Student: The target is a type II toxin-antitoxin system RelE/ParE family toxin from Acetobacterium wieringae.

Target sequence: MYKIEFYCDQNGKEPVLQYLEELACKNDKDSRIKLNKIRDYMKILKEHGTRAGEPYVKHIEGEIWELRPLRDRILFVGWDGNRFIWSYVKI

Starting minibinder: SADKYLDQLIELVKNAEKSSVKDVVKVFKKMEKEVKKLSEKEVKAILKRFQKELGKLAKAQPNYLSNILMGLYAKLKHEMKALLAQRRANQ

Predicted starting complex, target first:
């Protein structure tokens, strides 16, 4: 099973984790659907890694990948074959 | 040298309309190779500079390539932490 980590910037902020927390705090239908989809895709990534393939993940270049839950795009990288670092969310 | 390639990465991100993710990854791989040859002191210095330049880019030019570079920085930082720990264990 692969591990997922969140990038933490020089100021201690974690952009992807912060986005997930914002979705969890909202109490509307769209936010709930987005969060559930991200959780589903996270589970798939943990179980299969990048072998999950499309539509879940897309290879960008080198070890850079993109998770594609609905319209959200989450950049992630692999570095040791066992861990993925989620670095950025494009909304 | 690693600093030369970091300079090139910064320029690619500053000229994002003329640059591709492939260009960034190609230069990053060259930098990564050079950083792995460096002493622990030199690695700490180049990673500190890399983080500082990312902070400047995030403020001035938050674009897709700067987000890509953020992920690559996170990868390099984790790789070098593991490599340096391995070197100490072998001493």
């Amino acid at each position: 099973m692969y591990k997922i980590e969140f990038y933490c910037d020089q100021n201690g902020k974690e952009p992807v984790l912060q986005y997930l927390e914002e979705l969890a705090c909202k109490n509307d239908k769209d936010s709930r659907i987005k969060l559930n989809k991200i959780r589903d895709y996270m589970k798939i990534l943990k179980e299969h890694g990048t072998r999950a393939g499309e539509p879940y993940v897309k290879h960008i270049e080198g070890e850079i990948w993109e998770l594609r839950p609905l319209r959200d795009r989450i950049l992630f990288v692999g570095w040791d074959g066992n861990r993925f670092i989620w670095s950025y969310v494009k909304i | 040298s690693a600093d030369k390639y970091l300079d090139q990465l910064i320029e690619l991100v500053k000229n994002a309309e003329k640059s591709s993710v492939k260009d960034v990854v190609k230069v990053f791989k060259k930098m990564e190779k050079e950083v792995k040859k460096l002493s622990e002191k030199e690695v700490k210095a180049i990673l500190k500079r890399f983080q500082k330049e990312l902070g400047k880019l995030a403020k001035a030019q938050p674009n897709y390539l700067s987000n890509i570079l953020m992920g690559l920085y996170a990868k390099l930082k984790h790789e070098m932490k593991a490599l340096l720990a391995q070197r100490r264990a072998n001493q």

Tutor: All the structures and binding outcomes here are computer predictions, not measurements.

Student: What does Lys22→Arg, in the binder's second helix, do?

Tutor: Predicted binding is about the same. Lys22 lies against the target's Glu61, and arginine keeps that contact while adding a salt bridge. The charge pair brings no evident benefit, so the starting design remains the parent, the design each new substitution is made on and compared with.

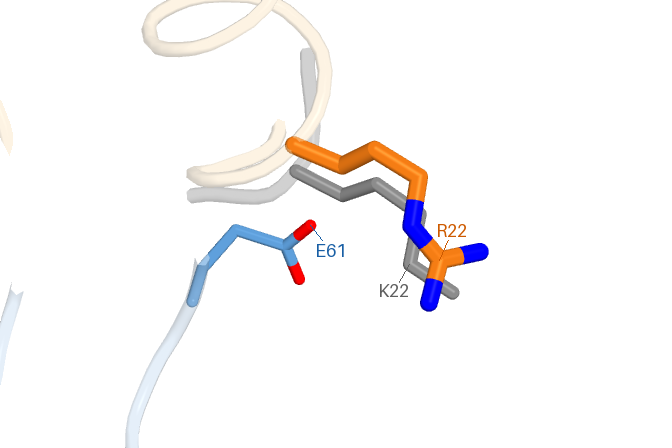
Lys22→Arg beside the target's Glu61, with the old side chain in gray, the new one in orange and target residues in blue. Here and below, any dashes link polar atoms that lie close in one sampled model; a bond that most other predictions lack is treated as absent in the text.

Student: And Ala74→Leu, in the fourth helix?

Tutor: Predicted binding is weaker, so alanine stays. Its small methyl group fits against the target's Tyr7 and Ile85. With leucine there is no reliable pose to inspect, but a reasonable inference is that the space is too tight for a larger side chain.

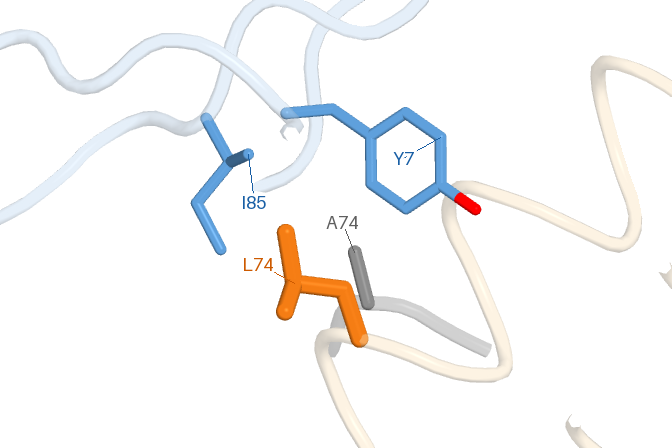
Ala74→Leu with the target's Tyr7 and Ile85.

Student: How does Glu79→Asp, further along that helix, fare?

Tutor: It gives weaker predicted binding and is dropped. The binder's Glu79 rests against the target's Trp79, a loop residue that happens to share its number. The aspartate variant cannot be placed with confidence. It keeps the negative charge on a shorter side chain, which may reach the tryptophan less well.

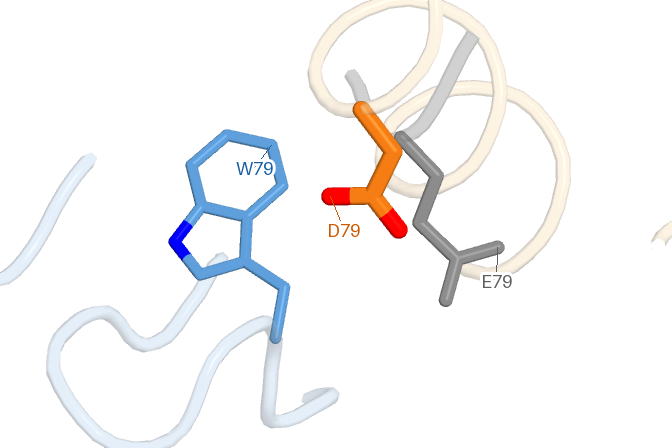
Glu79→Asp with the target's Trp79.

Student: What about Val25→Leu, in the second helix?

Tutor: Predicted binding is essentially unchanged, and the parent keeps valine. Val25 touches the target's Glu61, and the longer leucine reaches Ile64 as well. Elsewhere, the binder's Ile68 loses contact with the target's Leu75, and its Ala74 with Tyr7, so the gain and losses may cancel.

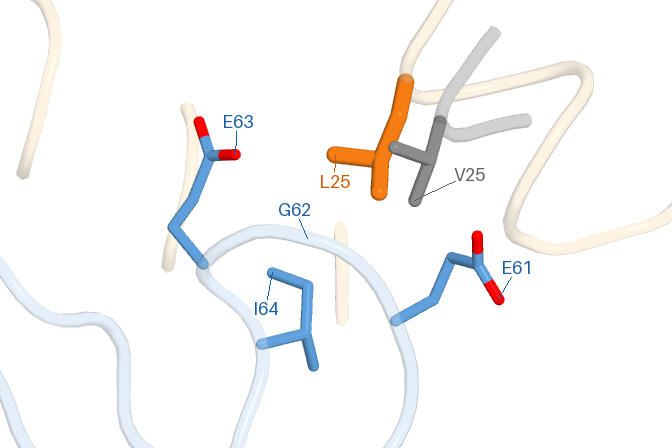
Val25→Leu with the target's Glu61, Gly62, Glu63 and Ile64.

Student: And Val25→Ala at the same position?

Tutor: Here predicted binding is much weaker, and the substitution is discarded. Valine's contact with the target's Glu61 gives way to an uncertain pose. Since leucine is tolerated and alanine is not, the position probably needs some nonpolar bulk, either to meet the target or to support the binder's own helices.

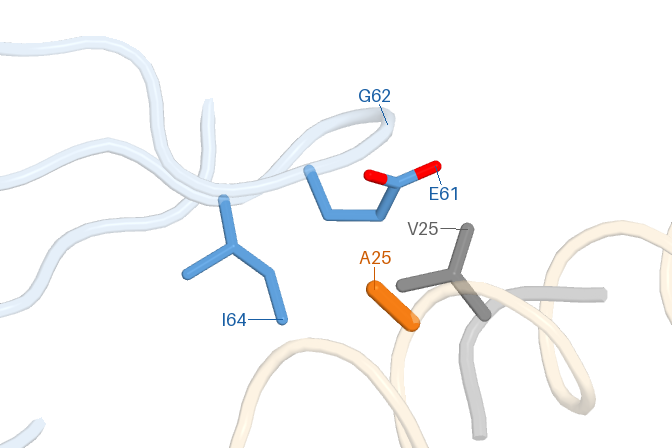
Val25→Ala with the target's Glu61, Gly62 and Ile64.

Student: What happens with Glu79→Gln?

Tutor: Predicted binding is stronger, and this design becomes the parent. Glutamine lies against the target's Trp79 just as glutamate does, so the contacts alone don't explain the gain. It preserves the length that aspartate lacks while removing the charge, which may suit an aromatic neighbour in a site that also contains several glutamates.

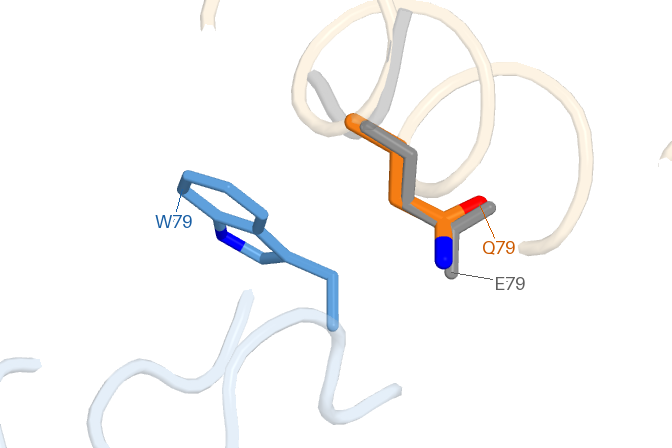
Glu79→Gln with the target's Trp79.

Student: What comes of Asn67→Leu, in the fourth helix?

Tutor: The prediction is much weaker binding, so asparagine is retained. Asn67 sits against Tyr88, on a target strand, whereas the leucine variant has no dependable pose. Leucine might seem a natural partner for an aromatic ring, but this spot perhaps needs asparagine's polarity or its more compact shape.

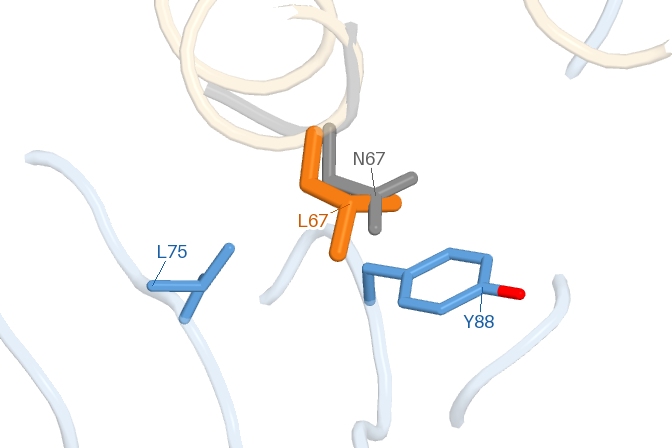
Asn67→Leu with the target's Leu75 and Tyr88.

Student: How about Tyr64→Thr, in the same helix?

Tutor: Predicted binding weakens, and tyrosine stays. Its ring reaches the target's Leu75, while threonine makes no lasting contact with the target. The binder's Lys75 picks up Val77, but its Ile68 loses the target's Leu75 and its Ala74 loses Tyr7. Threonine is probably too short to cover this hydrophobic patch.

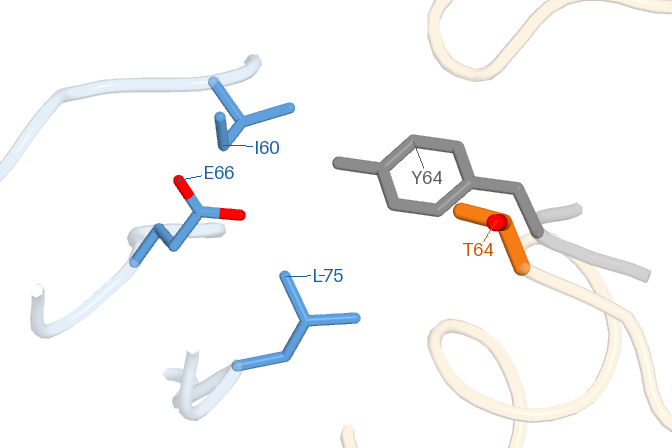
Tyr64→Thr with the target's Ile60, Glu66 and Leu75.

Student: What does Met70→Gln, also in the fourth helix, do?

Tutor: It makes predicted binding stronger and is carried forward alongside Gln79. Met70 leans on the target's Tyr7. Glutamine preserves that contact and adds a hydrogen bond to the backbone of the target's Ser87. The likely advantage is a side chain of similar reach whose amide tip can pair with a strand's backbone.

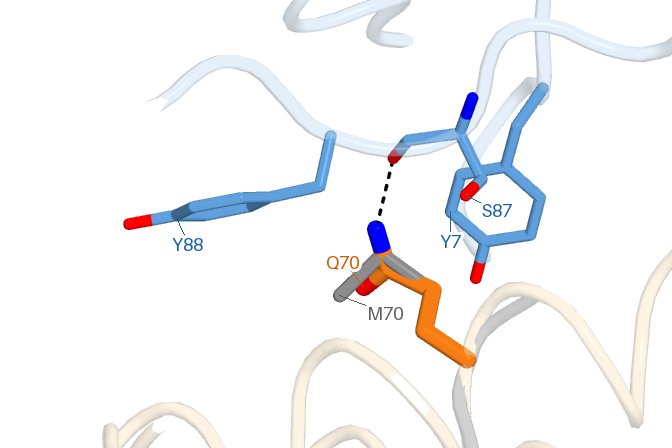
Met70→Gln with the target's Tyr7, Ser87 and Tyr88.

Student: And Gln51→Leu, in the third helix?

Tutor: Predicted binding becomes much weaker, so the parent is unchanged. Gln51 touches the target's Gln10, and leucine touches both Asp9 and Gln10, but the binder's Gln70 loses its hydrogen bond to Ser87. A hydrophobic side chain probably suits this polar loop poorly, even though it meets more of it.

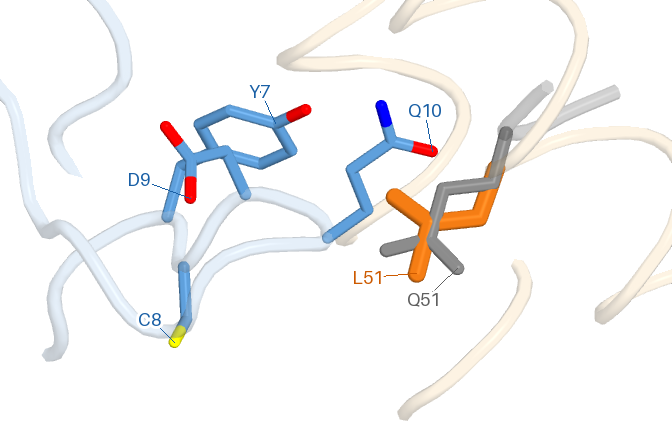
Gln51→Leu with the target's Tyr7, Cys8, Asp9 and Gln10.

Student: What is the result of His78→Arg, in the fourth helix?

Tutor: Predicted binding is much stronger, and Arg78 joins Gln70 and Gln79 in the parent. Histidine hydrogen-bonds to the target's Glu5 and lies against Trp79 and Ile85. Arginine keeps that packing, forms a salt bridge with Glu5 and hydrogen-bonds to the backbone of Phe6. Its long stem and charged tip seem to serve both the nonpolar and polar parts of the site.

The effects also spread. The binder's Val21 now reaches Ile60, its Lys75 reaches Val77, and its Gln79 hydrogen-bonds to the backbone of the target's Trp79, although its Ala82 loses touch with that tryptophan.

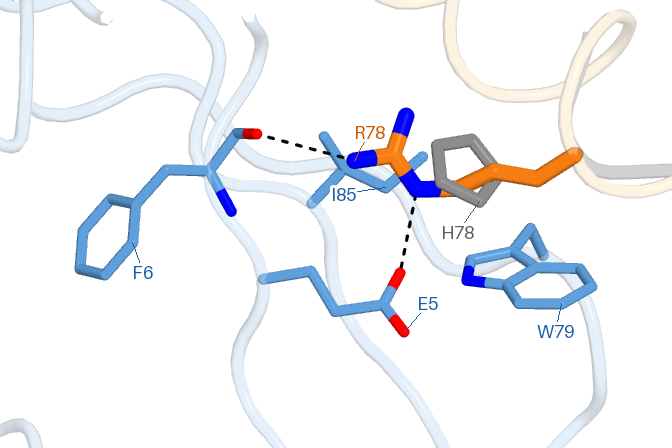
His78→Arg with the target's Glu5, Phe6, Trp79 and Ile85.

Student: What about Gly71→Ala, in the middle of that helix?

Tutor: Much weaker binding is predicted, and glycine stays. Gly71 only grazes the target's Val77 and Ser87. Alanine presses against Val77, and the binder's Ala74 regains contact with Tyr7, so the contacts show no obvious penalty. Alanine usually favors helices, but here even a methyl group may keep the helix from seating closely on the strands.

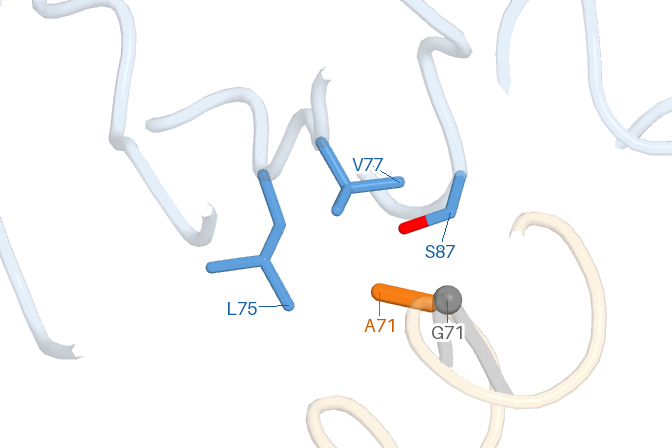
Gly71→Ala with the target's Leu75, Val77 and Ser87.

Student: How does Lys56→Arg, in the third helix, turn out?

Tutor: Predicted binding holds about level, and the parent keeps lysine. Neither side chain makes a persistent contact with the target. Exchanging one positive residue for another away from the interface would be expected to matter little.

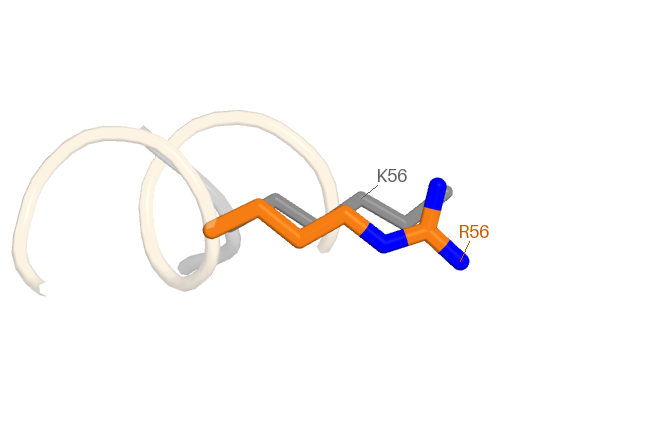
Lys56→Arg, with no target residue near enough to be drawn.

Student: And Val21→Tyr, in the second helix?

Tutor: That leaves predicted binding much weaker, so it is set aside. Valine and tyrosine both touch the target's Ile60 and Glu61, so the contacts don't account for the difference. The large ring may simply fit badly where compact valine fits well.

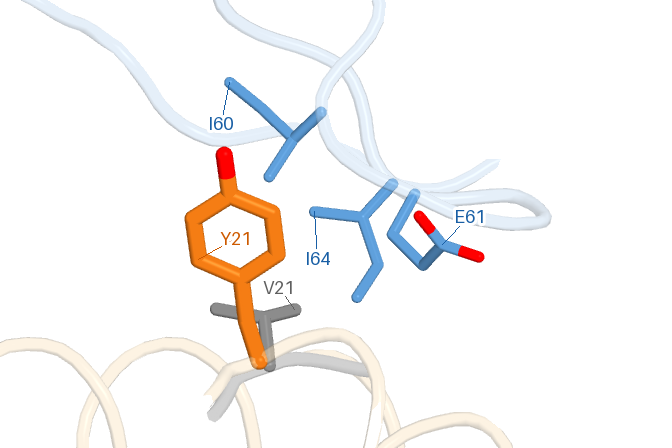
Val21→Tyr with the target's Ile60, Glu61 and Ile64.

Student: What does Gly55→Leu, in the third helix, do?

Tutor: Predicted binding is much weaker, and glycine remains. Gly55 has no stable contact with the target, and leucine merely brushes Gln10. Meanwhile the binder's Lys75 loses contact with the target's Glu63. The effect may be indirect, with the added bulk disturbing how the binder's helices sit together or meet the target.

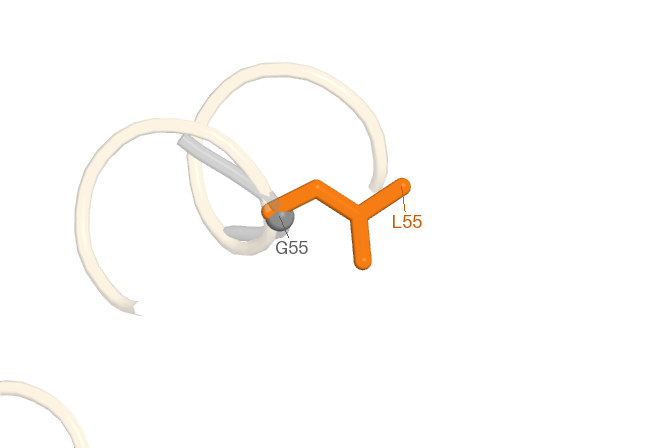
Gly55→Leu, with the old binder laid onto the new pose and no target residue close enough to be drawn.

Student: How about Leu72→Phe, in the fourth helix?

Tutor: Predicted binding comes out weaker, so leucine is kept. Both side chains meet the target's Ile64. With phenylalanine, however, the binder's Val21 loses Ile60, its Ile68 loses Leu75, and its Gln70 loses the hydrogen bond to Ser87. The rigid, larger ring probably nudges the binder out of its close fit.

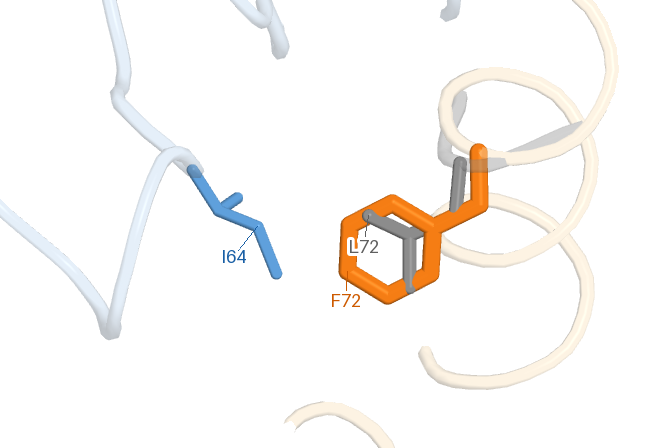
Leu72→Phe with the target's Ile64.

Student: What happens with Arg78→Gln?

Tutor: The result is weaker predicted binding, and arginine stays. Glutamine still lies against the target's Trp79 and Ile85, but the salt bridge to Glu5 and the hydrogen bond to Phe6's backbone are gone. The binder's Ala74 and Ala82 regain Tyr7 and Trp79 respectively, while its Lys75 loses Val77. Since histidine and glutamine both supply the packing, arginine's advantage likely comes from its charged tip.

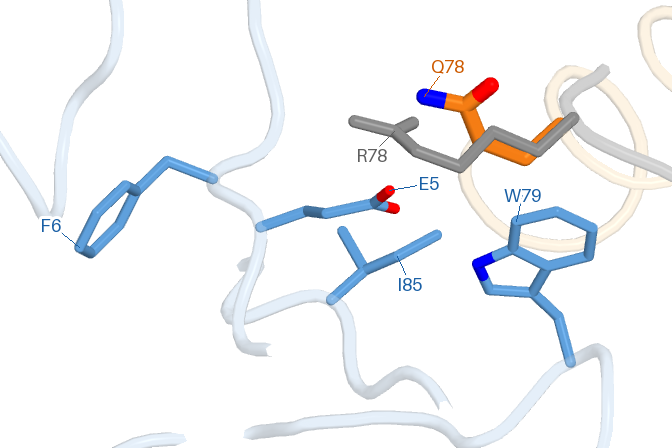
Arg78→Gln with the target's Glu5, Phe6, Trp79 and Ile85.

Student: And Leu72→Ala?

Tutor: Predicted binding is much weaker, so the parent stands. Alanine loses leucine's contact with the target's Ile64. The binder's Ala74 regains Tyr7 and its Lys75 forms a salt bridge with Glu63, but these apparently cannot compensate. Taken with phenylalanine, this suggests that position 72 needs a hydrophobic side chain of about leucine's size.

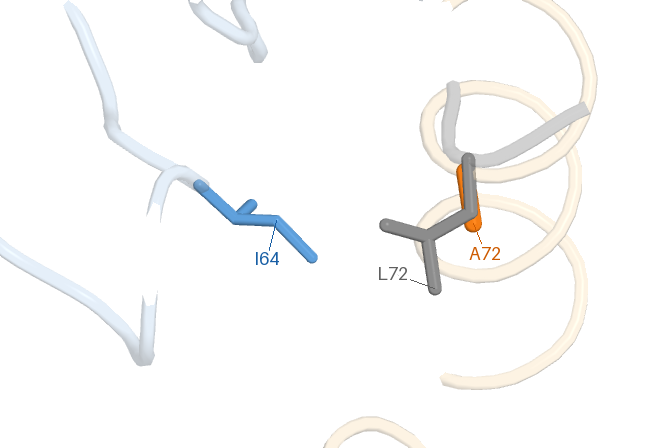
Leu72→Ala with the target's Ile64.

Student: Which design is best overall?

Tutor: The one carrying Met70→Gln, His78→Arg and Glu79→Gln. Its predicted binding is much stronger than the starting design's, and its interface is modelled with confidence.

Final sequence: SADKYLDQLIELVKNAEKSSVKDVVKVFKKMEKEVKKLSEKEVKAILKRFQKELGKLAKAQPNYLSNILQGLYAKLKRQMKALLAQRRANQ

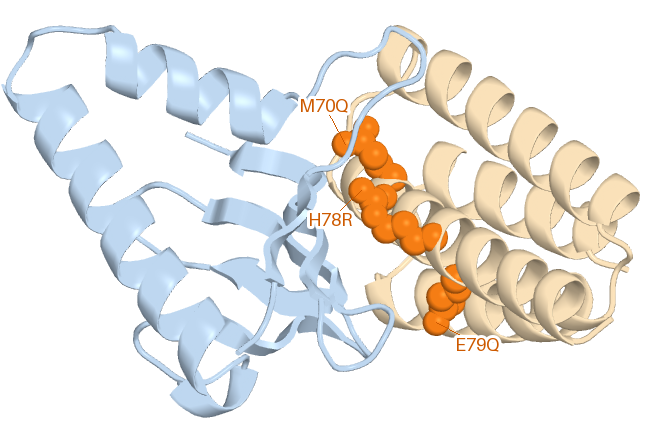
The whole final complex, with the target in pale blue, the binder in pale orange and the side chains that differ from the start as orange spheres.

Student: So what does this target want from a binder?

Tutor: The predictions favor a fourth helix lying close against the target's strands, anchored by polar side chains with enough reach. On the binder, that means arginine at 78 for the target's Glu5 and Phe6 backbone, glutamine at 70 for Tyr7 and the Ser87 backbone, and neutral glutamine at 79 against Trp79.

They also favor well-sized packing. The binder's Leu72 covers Ile64 and its Tyr64 covers Leu75, while Ile68, never varied, touches both. In the second helix, compact Val21 and valine or leucine at 25 suit the stretch around the target's Glu61. The binder's Asn67 beside Tyr88 and Gln51 beside Gln10 are best spared from leucine.

What they disfavor is added bulk at binder positions 21, 55, 71 and 74, shrinking 25, 64 or 72, an aromatic ring at 72, and a negative charge at 79. An extra contact or salt bridge does not by itself bring stronger predicted binding, and seems to help only when the rest of the interface keeps its fit.